The target is the mucus-binding protein of Lactobacillus helveticus.

Target sequence: MAMKVTQTVHYEGASTRTPIDSKLEMDVHKRLVVDRVNGEIIKDSHWQGKFSNFKLIATPIVPGFVADQAVVGGKAINVFHPNETYTVKYELNKKPIADQTVKIEYVDILDDNKVIATDEVKGKANMPISYDAEAKIAALGEQGFDLVDNSFNGDGNVQFFGDSEQVPVFVITMKHNYALVNEKHPLDGVDKKEYSKEISFIVNFTGAGDKTPKPKKQTAVSFAFCNAQE

Starting binder: GLSVESFEFKFGGLEFKMKLENPSEDLKEFFEAFTEPMKIQMKNEAKKVEKGEASLEDLIKLIQKLTRQFQTELELRMKQQ

Here is the predicted structure of the unmutated complex.
């Protein structure tokens, strides 16, 4: 017997910047044990999927807004409630602050999303977040954890600080690996004025042969009051 | 005079340059702040290419994606100038 279980996060209240729904599915199957002598089902009611839990879903930072929940989901699979839905609501941030902190939490999805490591990163509102998640992932790898999902920068995005006094959380999902935990050496046995100034943005690639991207140039004209005619 | 912010990255025969000409002080600060995490990700991807865990094309696609994100943010910040 097989069925699908789902986790859905719906977002509201950030106008045109409202995130699209997060939708996850997991295939689960029921193991049955049958007596081959009499054909009776002996019993097995264990439903099993790839993981015992869904991953946690950290709420996207939307600058100028504050969410009512920092993280949702991540519950154990429950075949009696196969379709879980969460709603995260944004409101305009009435108390913007300049100094920002975010947390980066590393969790073990094979251990009920238990936090196994945490880092804090500080910066300024609306500025990029500079953090080397891959270095920490590699360090946890040496401790017996494999990466499942890097929602901080696994897709090659730069995350930005918001402006809220609430501390957002990014979740990096790991799983433990018994081979490393079992032996010390088994580490061997499974990254412009009244003046107008032309502002140009220029991108060039060279040296990739026929894979070399075409150059880009984008030019914009801005008017600046005269402040420094150098 | 012409003011230029530039960010360069080299890996094997691949060279990448990103330039911002005549930025306001706010755009200069943004350029410097964005290129820091951008460089971290590019270095980590380049290490994967050296290990055979990624291709040179994967590195180029990452750089293009980060560049598009920078461009989008740049355009937003220019509208606020």
């Amino acid at each position: 017997m097989a069925m699908k279980v789902t986790q859905t996060v719906h977002y509201e209240g950030a106008s045109t910047r409202t995130p699209i729904d997060s939708k996850l599915e997991m295939d689960v199957h029921k193991r049955l044990v049958v007596d081959r002598v009499n054909g009776e089902i002996i019993k097995d009611s264990h439903w099993q999927g790839k993981f015992s839990n869904f991953k946690l879903i950290a709420t996207p930072i939307v600058p100028g807004f504050v969410a009512d929940q920092a993280v949702v989901g991540g519950k154990a699979i429950n075949v009696f409630h196969p379709n879980e839905t969460y709603t995260v609501k944004y409101e305009l941030n009435k108390k913007p602050i300049a100094d920002q902190t975010v947390k980066i939490e590393y969790v073990d999805i094979l251990d009920d999303n238990k936090v196994i490591a945490t880092d804090e990163v500080k910066g300024k509102a609306n500025m990029p977040i500079s953090y080397d998640a891959e270095a920490k992932i590699a360090a946890l790898g040496e401790q017996g954890f494999d990466l499942v999902d890097n929602s901080f920068n696994g897709d090659g995005n730069v995350q930005f600080f918001g402006d809220s006094e609430q501390v957002p959380v990014f979740v990096i999902t790991m799983k433990h690996n018994y081979a490393l935990v079992n032996e010390k050496h088994p580490l061997d046995g499974v990254d412009k004025k009244e003046y107008s100034k032309e502002i140009s943005f220029i991108v060039n690639f060279t040296g990739a042969g026929d894979k070399t991207p075409k150059p880009k140039k984008q030019t914009a004209v801005s008017f600046a009051f005269c402040n420094a005619q150098e | 005079g012409l003011s230029v912010e530039s960010f360069e990255f080299k890996f094997g025969g691949l060279e990448f340059k990103m330039k911002l000409e005549n930025p306001s002080e706010d755009l200069k600060e943004f350029f410097e702040a964005f290129t820091e995490p951008m460089k971290i990700q590019m270095k980590n991807e380049a290490k994967k290419v050296e290990k055979g865990e990624a291709s040179l094309e994967d590195l180029i696609k990452l750089i293009q994606k980060l560049t598009r994100q920078f461009q989008t943010e740049l355009e937003l910040r220019m509208k606020q100038q």

Every structure and binding effect here comes from computation, and none is measured.

## Round 1: E15H and L66E

We begin with E15H and L66E. E15, on the binder's second strand, pairs its backbone with target T206, while L66, on its second helix, grazes target G156 and V158. Given these mutations, predicted binding drops sharply, and no reliable pose emerges. A partly buried charge at 66 may be costly, but we can't separate the two effects.

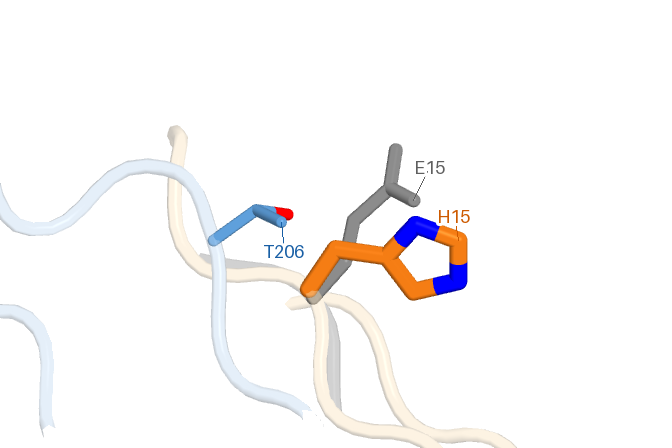
E15H near target T206, with the old side chain gray, the new one orange and the target blue. Here and below, any dashes link polar atoms that lie close in one sampled model; the text follows the consensus of the predictions, so the two can differ.

## Round 2: N44S and E73L

N44, on the binder's first helix, hydrogen-bonds to target D132 and touches E134; E73, on the second, rests against target F160. In the N44S/E73L variant, the modelled interaction is greatly weakened. The binder has no clear placement. Serine may be too short to reach D132, though either mutation could be responsible.

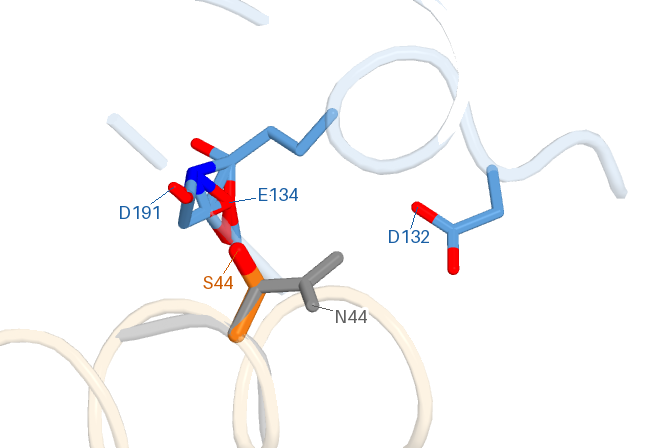
N44S with target D132, E134 and D191.

## Round 3: E15T and M78K

Still on the starting sequence, we take E15T and M78K. E15 pairs with target T206, and M78, on the second helix, touches target I199 and A220. The pair is likely a large improvement, and becomes the parent sequence. The binder docks differently: T15 pairs with target C226, and K78 hydrogen-bonds to the backbone of target T219. Threonine generally suits strands, but neither mutation can take the credit alone.

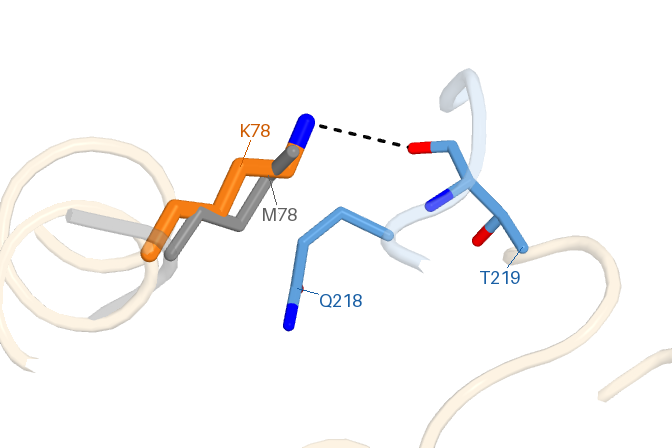
M78K with target Q218 and T219.

## Round 4: L56M

L56, on the binder's second helix, has no lasting contact with the target. With L56M, we likely have a better binder than the parent sequence, so we carry it forward. Methionine makes no steady contact either, yet the pose shifts. Binder G13, T15 and K17 now pair with the backbones of target I199, F201 and V203, and binder T67 leaves target F223. Local contacts don't explain the shift.

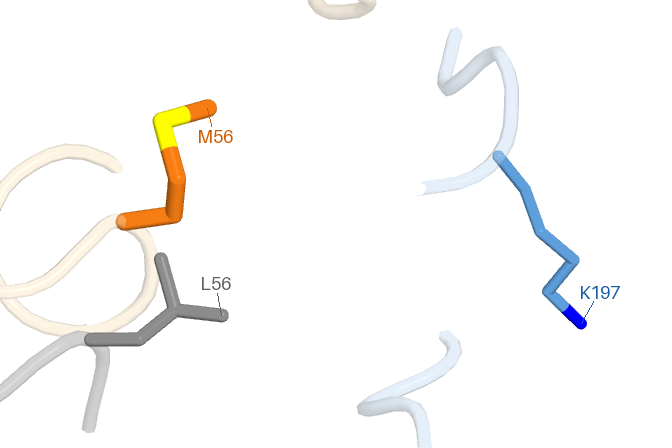
L56M with target K197.

## Round 5: L66Y

In the new parent sequence, L66 lies against target N157. Given L66Y, predicted binding falls steeply. Tyrosine touches target G156, N157 and V158, but the binder moves: its K17 loses backbone pairing, and its M18 leaves target F205. The bulky ring probably gains its contacts at the strand's expense.

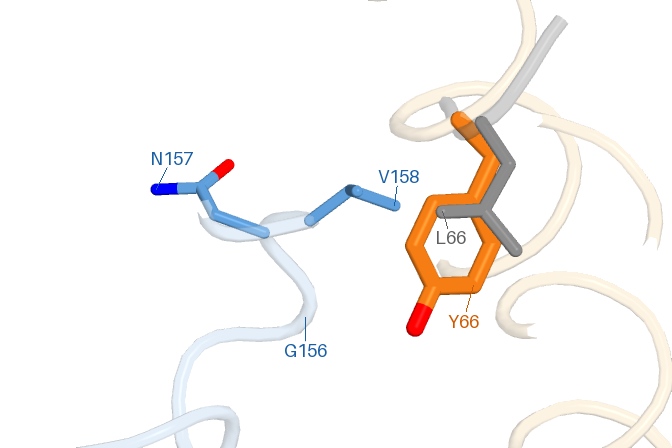
L66Y with target G156, N157 and V158.

## Round 6: F30D

F30, on the binder's first helix, nestles against target P128 and F160. In the F30D variant, the computed interaction is much weaker. No dependable pose remains, presumably because a short, charged aspartate is a poor partner for those nonpolar rings.

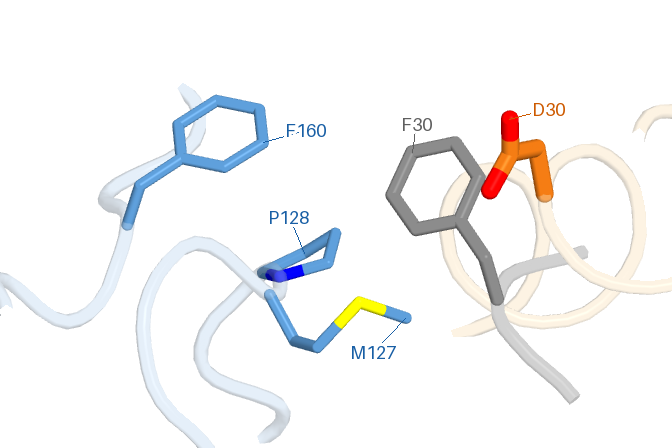
F30D with target M127, P128 and F160.

## Round 7: G52W and K78T

G52 sits in a binder loop without a regular target partner, while K78 now hydrogen-bonds to the backbone of target T206. G52W with K78T is likely a major setback. Neither new residue holds on to the target, and binder G13, L14 and T15 slip off target I199. Losing lysine's reach or glycine's flexibility could explain it.

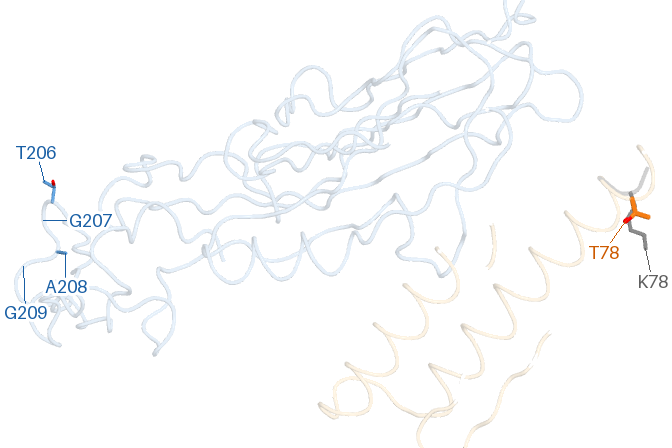
K78T with target T206, G207, A208 and G209.

## Round 8: E29D and E73D

Here two binder glutamates get shorter: E29, on the first helix against target M127, and E73, against target F160. E29D with E73D likely gives a far poorer binder than the parent sequence. Its placement becomes uncertain. Since charge is unchanged, the cause may be lost reach or aspartate's poor fit in helices.

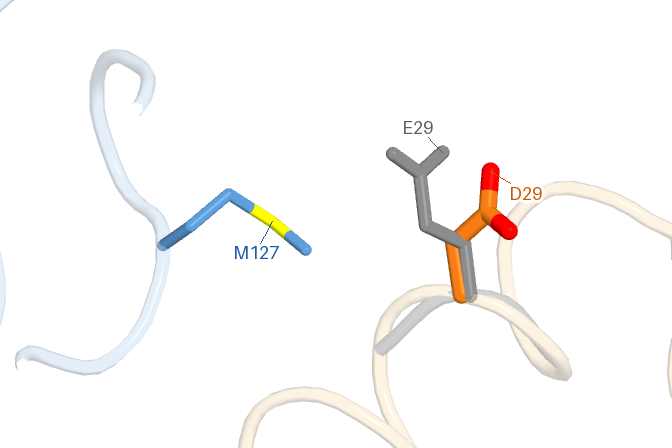
E29D with target M127.

## Round 9: E29R

Now only E29, the binder's contact with target M127, changes. Given E29R, predicted binding drops. Arginine just brushes M127, and binder L20 and L27 lose target T206 and G207. A long side chain apparently isn't enough here.

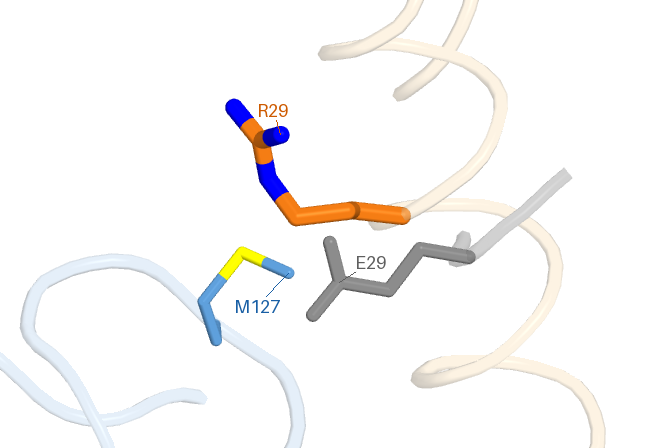
E29R with target M127.

## Round 10: E29K

What about lysine at that same spot beside target M127? In the E29K variant, the modelled interaction is weakened. Lysine also only skims M127, and the binder's strand moves from target I199 and F201 toward F223, F225 and C226. Glutamate's combination of length and charge may matter, although the contacts don't show why charge should.

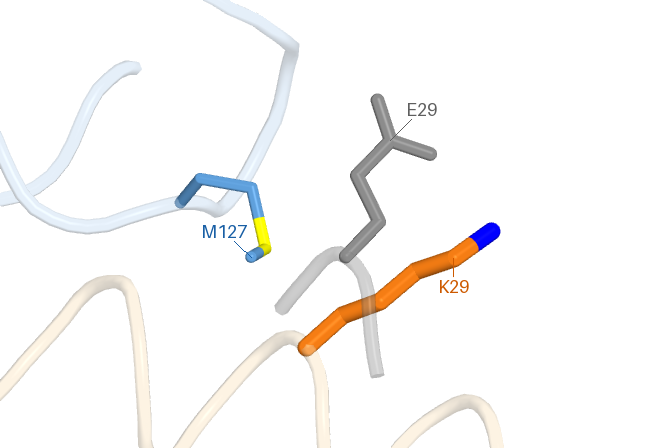
E29K with target M127.

## Round 11: K65V and K78Q

K65, on the binder's second helix, lies along target D155 and G156 and hydrogen-bonds to the D155 backbone. K78 bonds to the backbone of target T206. K65V with K78Q is likely a large step back. No trustworthy pose appears. Valine's side chain can't make lysine's hydrogen bond, which may matter, but K78Q could contribute too.

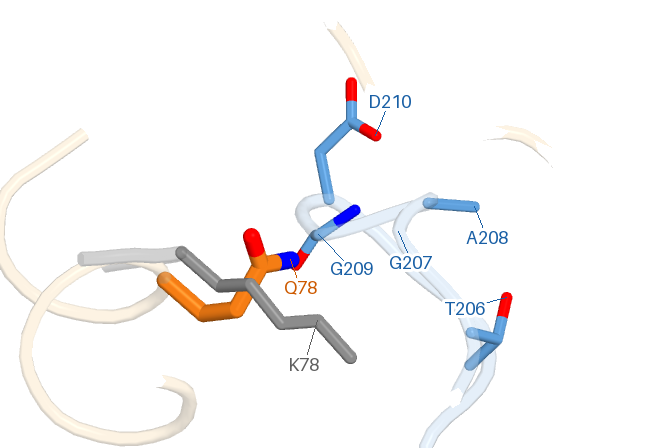
K78Q with target T206 through D210.

## Round 12: E21S and F30I

E21, on the binder's second strand, pairs with the backbones of target F205 and G207, and F30 meets target P128 and F160. With E21S and F30I, we expect a much poorer binder than the parent sequence. Serine keeps the pairing, but I30 misses F160, and the shifted binder's L20 and I60 lose target T206 and F201. That points toward the missing ring, without clearing E21S.

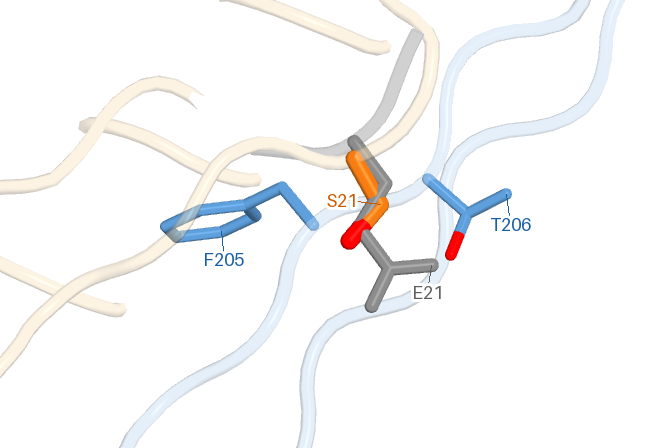
E21S with target F205 and T206.

## Round 13: E29R and F70E

E29 touches target M127, and F70, on the binder's second helix, leans on target F205. Given E29R and F70E, predicted binding plunges, leaving no settled pose. E29R alone costs less, so putting a charge against the F205 ring probably adds to the damage.

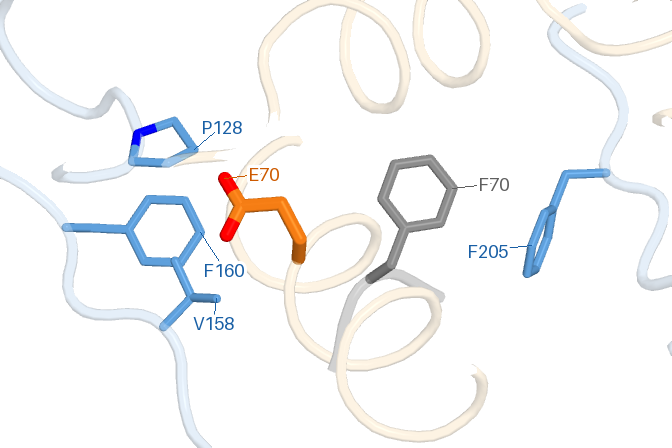
F70E with target P128, V158, F160 and F205.

## Round 14: K65I

We return to binder K65, beside target D155 and G156. In the K65I variant, the computed interaction is severely weakened, and the pose is uncertain. Like valine, isoleucine branches near the backbone and has no side-chain hydrogen-bond donor, suggesting that this target loop favors lysine's reach and polar tip.

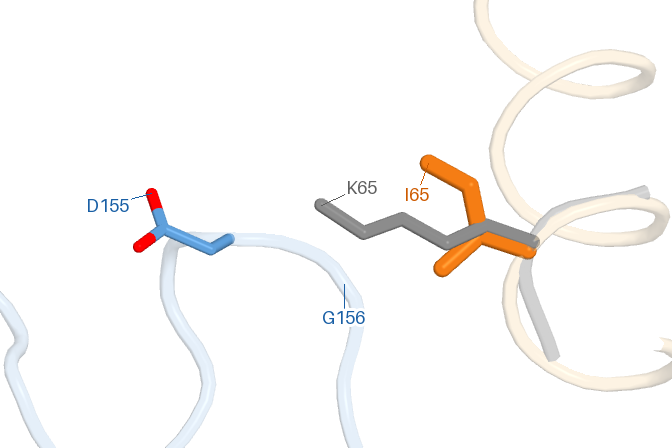
K65I with target D155 and G156.

## Round 15: L14F and L27V

L14, on the binder's second strand, covers target I199 and F201; L27, on its first helix, touches target G207. L14F with L27V is likely a wash, so the parent sequence stays. F14 retains only F201, V27 loses its contact, and binder L20 and K78 leave target T206. A new salt bridge from binder E50 to target K192 may compensate.

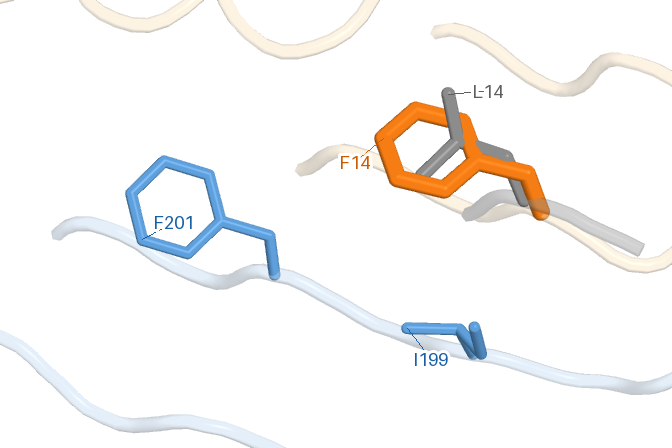
L14F with target I199 and F201.

## Round 16: K48F and I60G

K48, on the binder's first helix, forms a salt bridge with target E134, and I60, on the second, sits against target F201. K48F with I60G likely makes a far weaker binder than the parent sequence. No convincing pose results. Phenylalanine can't form the salt bridge, and glycine removes nonpolar bulk and may loosen the helix; either could be the cause.

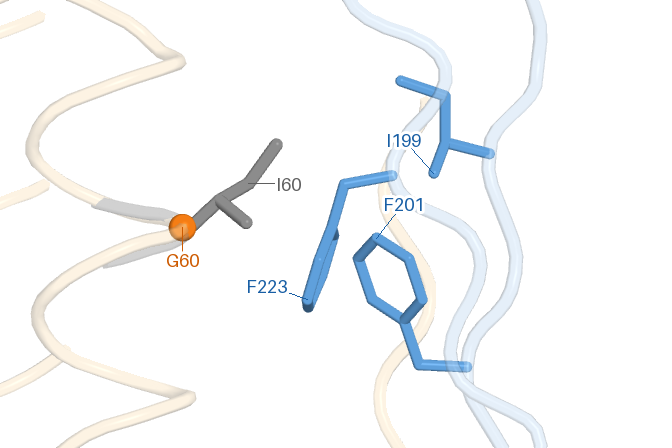
I60G with target I199, F201 and F223.

## What this target wants

The best design is the one from round 4, carrying E15T, L56M and M78K, and it is predicted to bind far better than the start.

Final binder: GLSVESFEFKFGGLTFKMKLENPSEDLKEFFEAFTEPMKIQMKNEAKKVEKGEASMEDLIKLIQKLTRQFQTELELRKKQQ

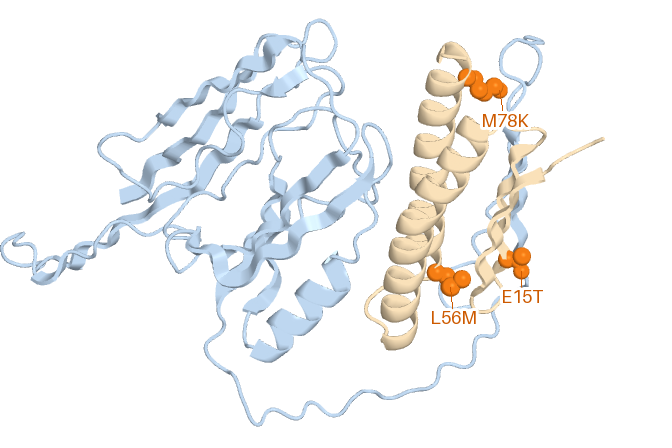
The whole final complex, with the target pale blue, the binder pale orange, and the E15T, L56M and M78K side chains as orange spheres.

So what do the predictions favor? First, backbone pairing between binder residues 13 to 21 and target I199 to G207, with strand-friendly threonine at 15. Nonpolar binder side chains cover the target's rings there: L14, F16 and I60 on F201, and M18, L20, F70 and L74 on F205.

Second, they favor aromatic rings at binder 30 and 34, against target P128 and F160, though only 30 is tested.

Third, they favor polar side chains with enough reach. Binder K65 and K78 meet the backbones of target D155 and T206, binder N44 and K48 meet target D132 and E134, and binder E29 and E73 lie on target M127 and F160. Of these, only E29 and K65 are tested alone.

Finally, the predictions argue against acids at binder 30 or 70, positive charge at 29, branched nonpolar residues at 65, and tyrosine in place of leucine at 66, where extra local contact comes with lost backbone pairing.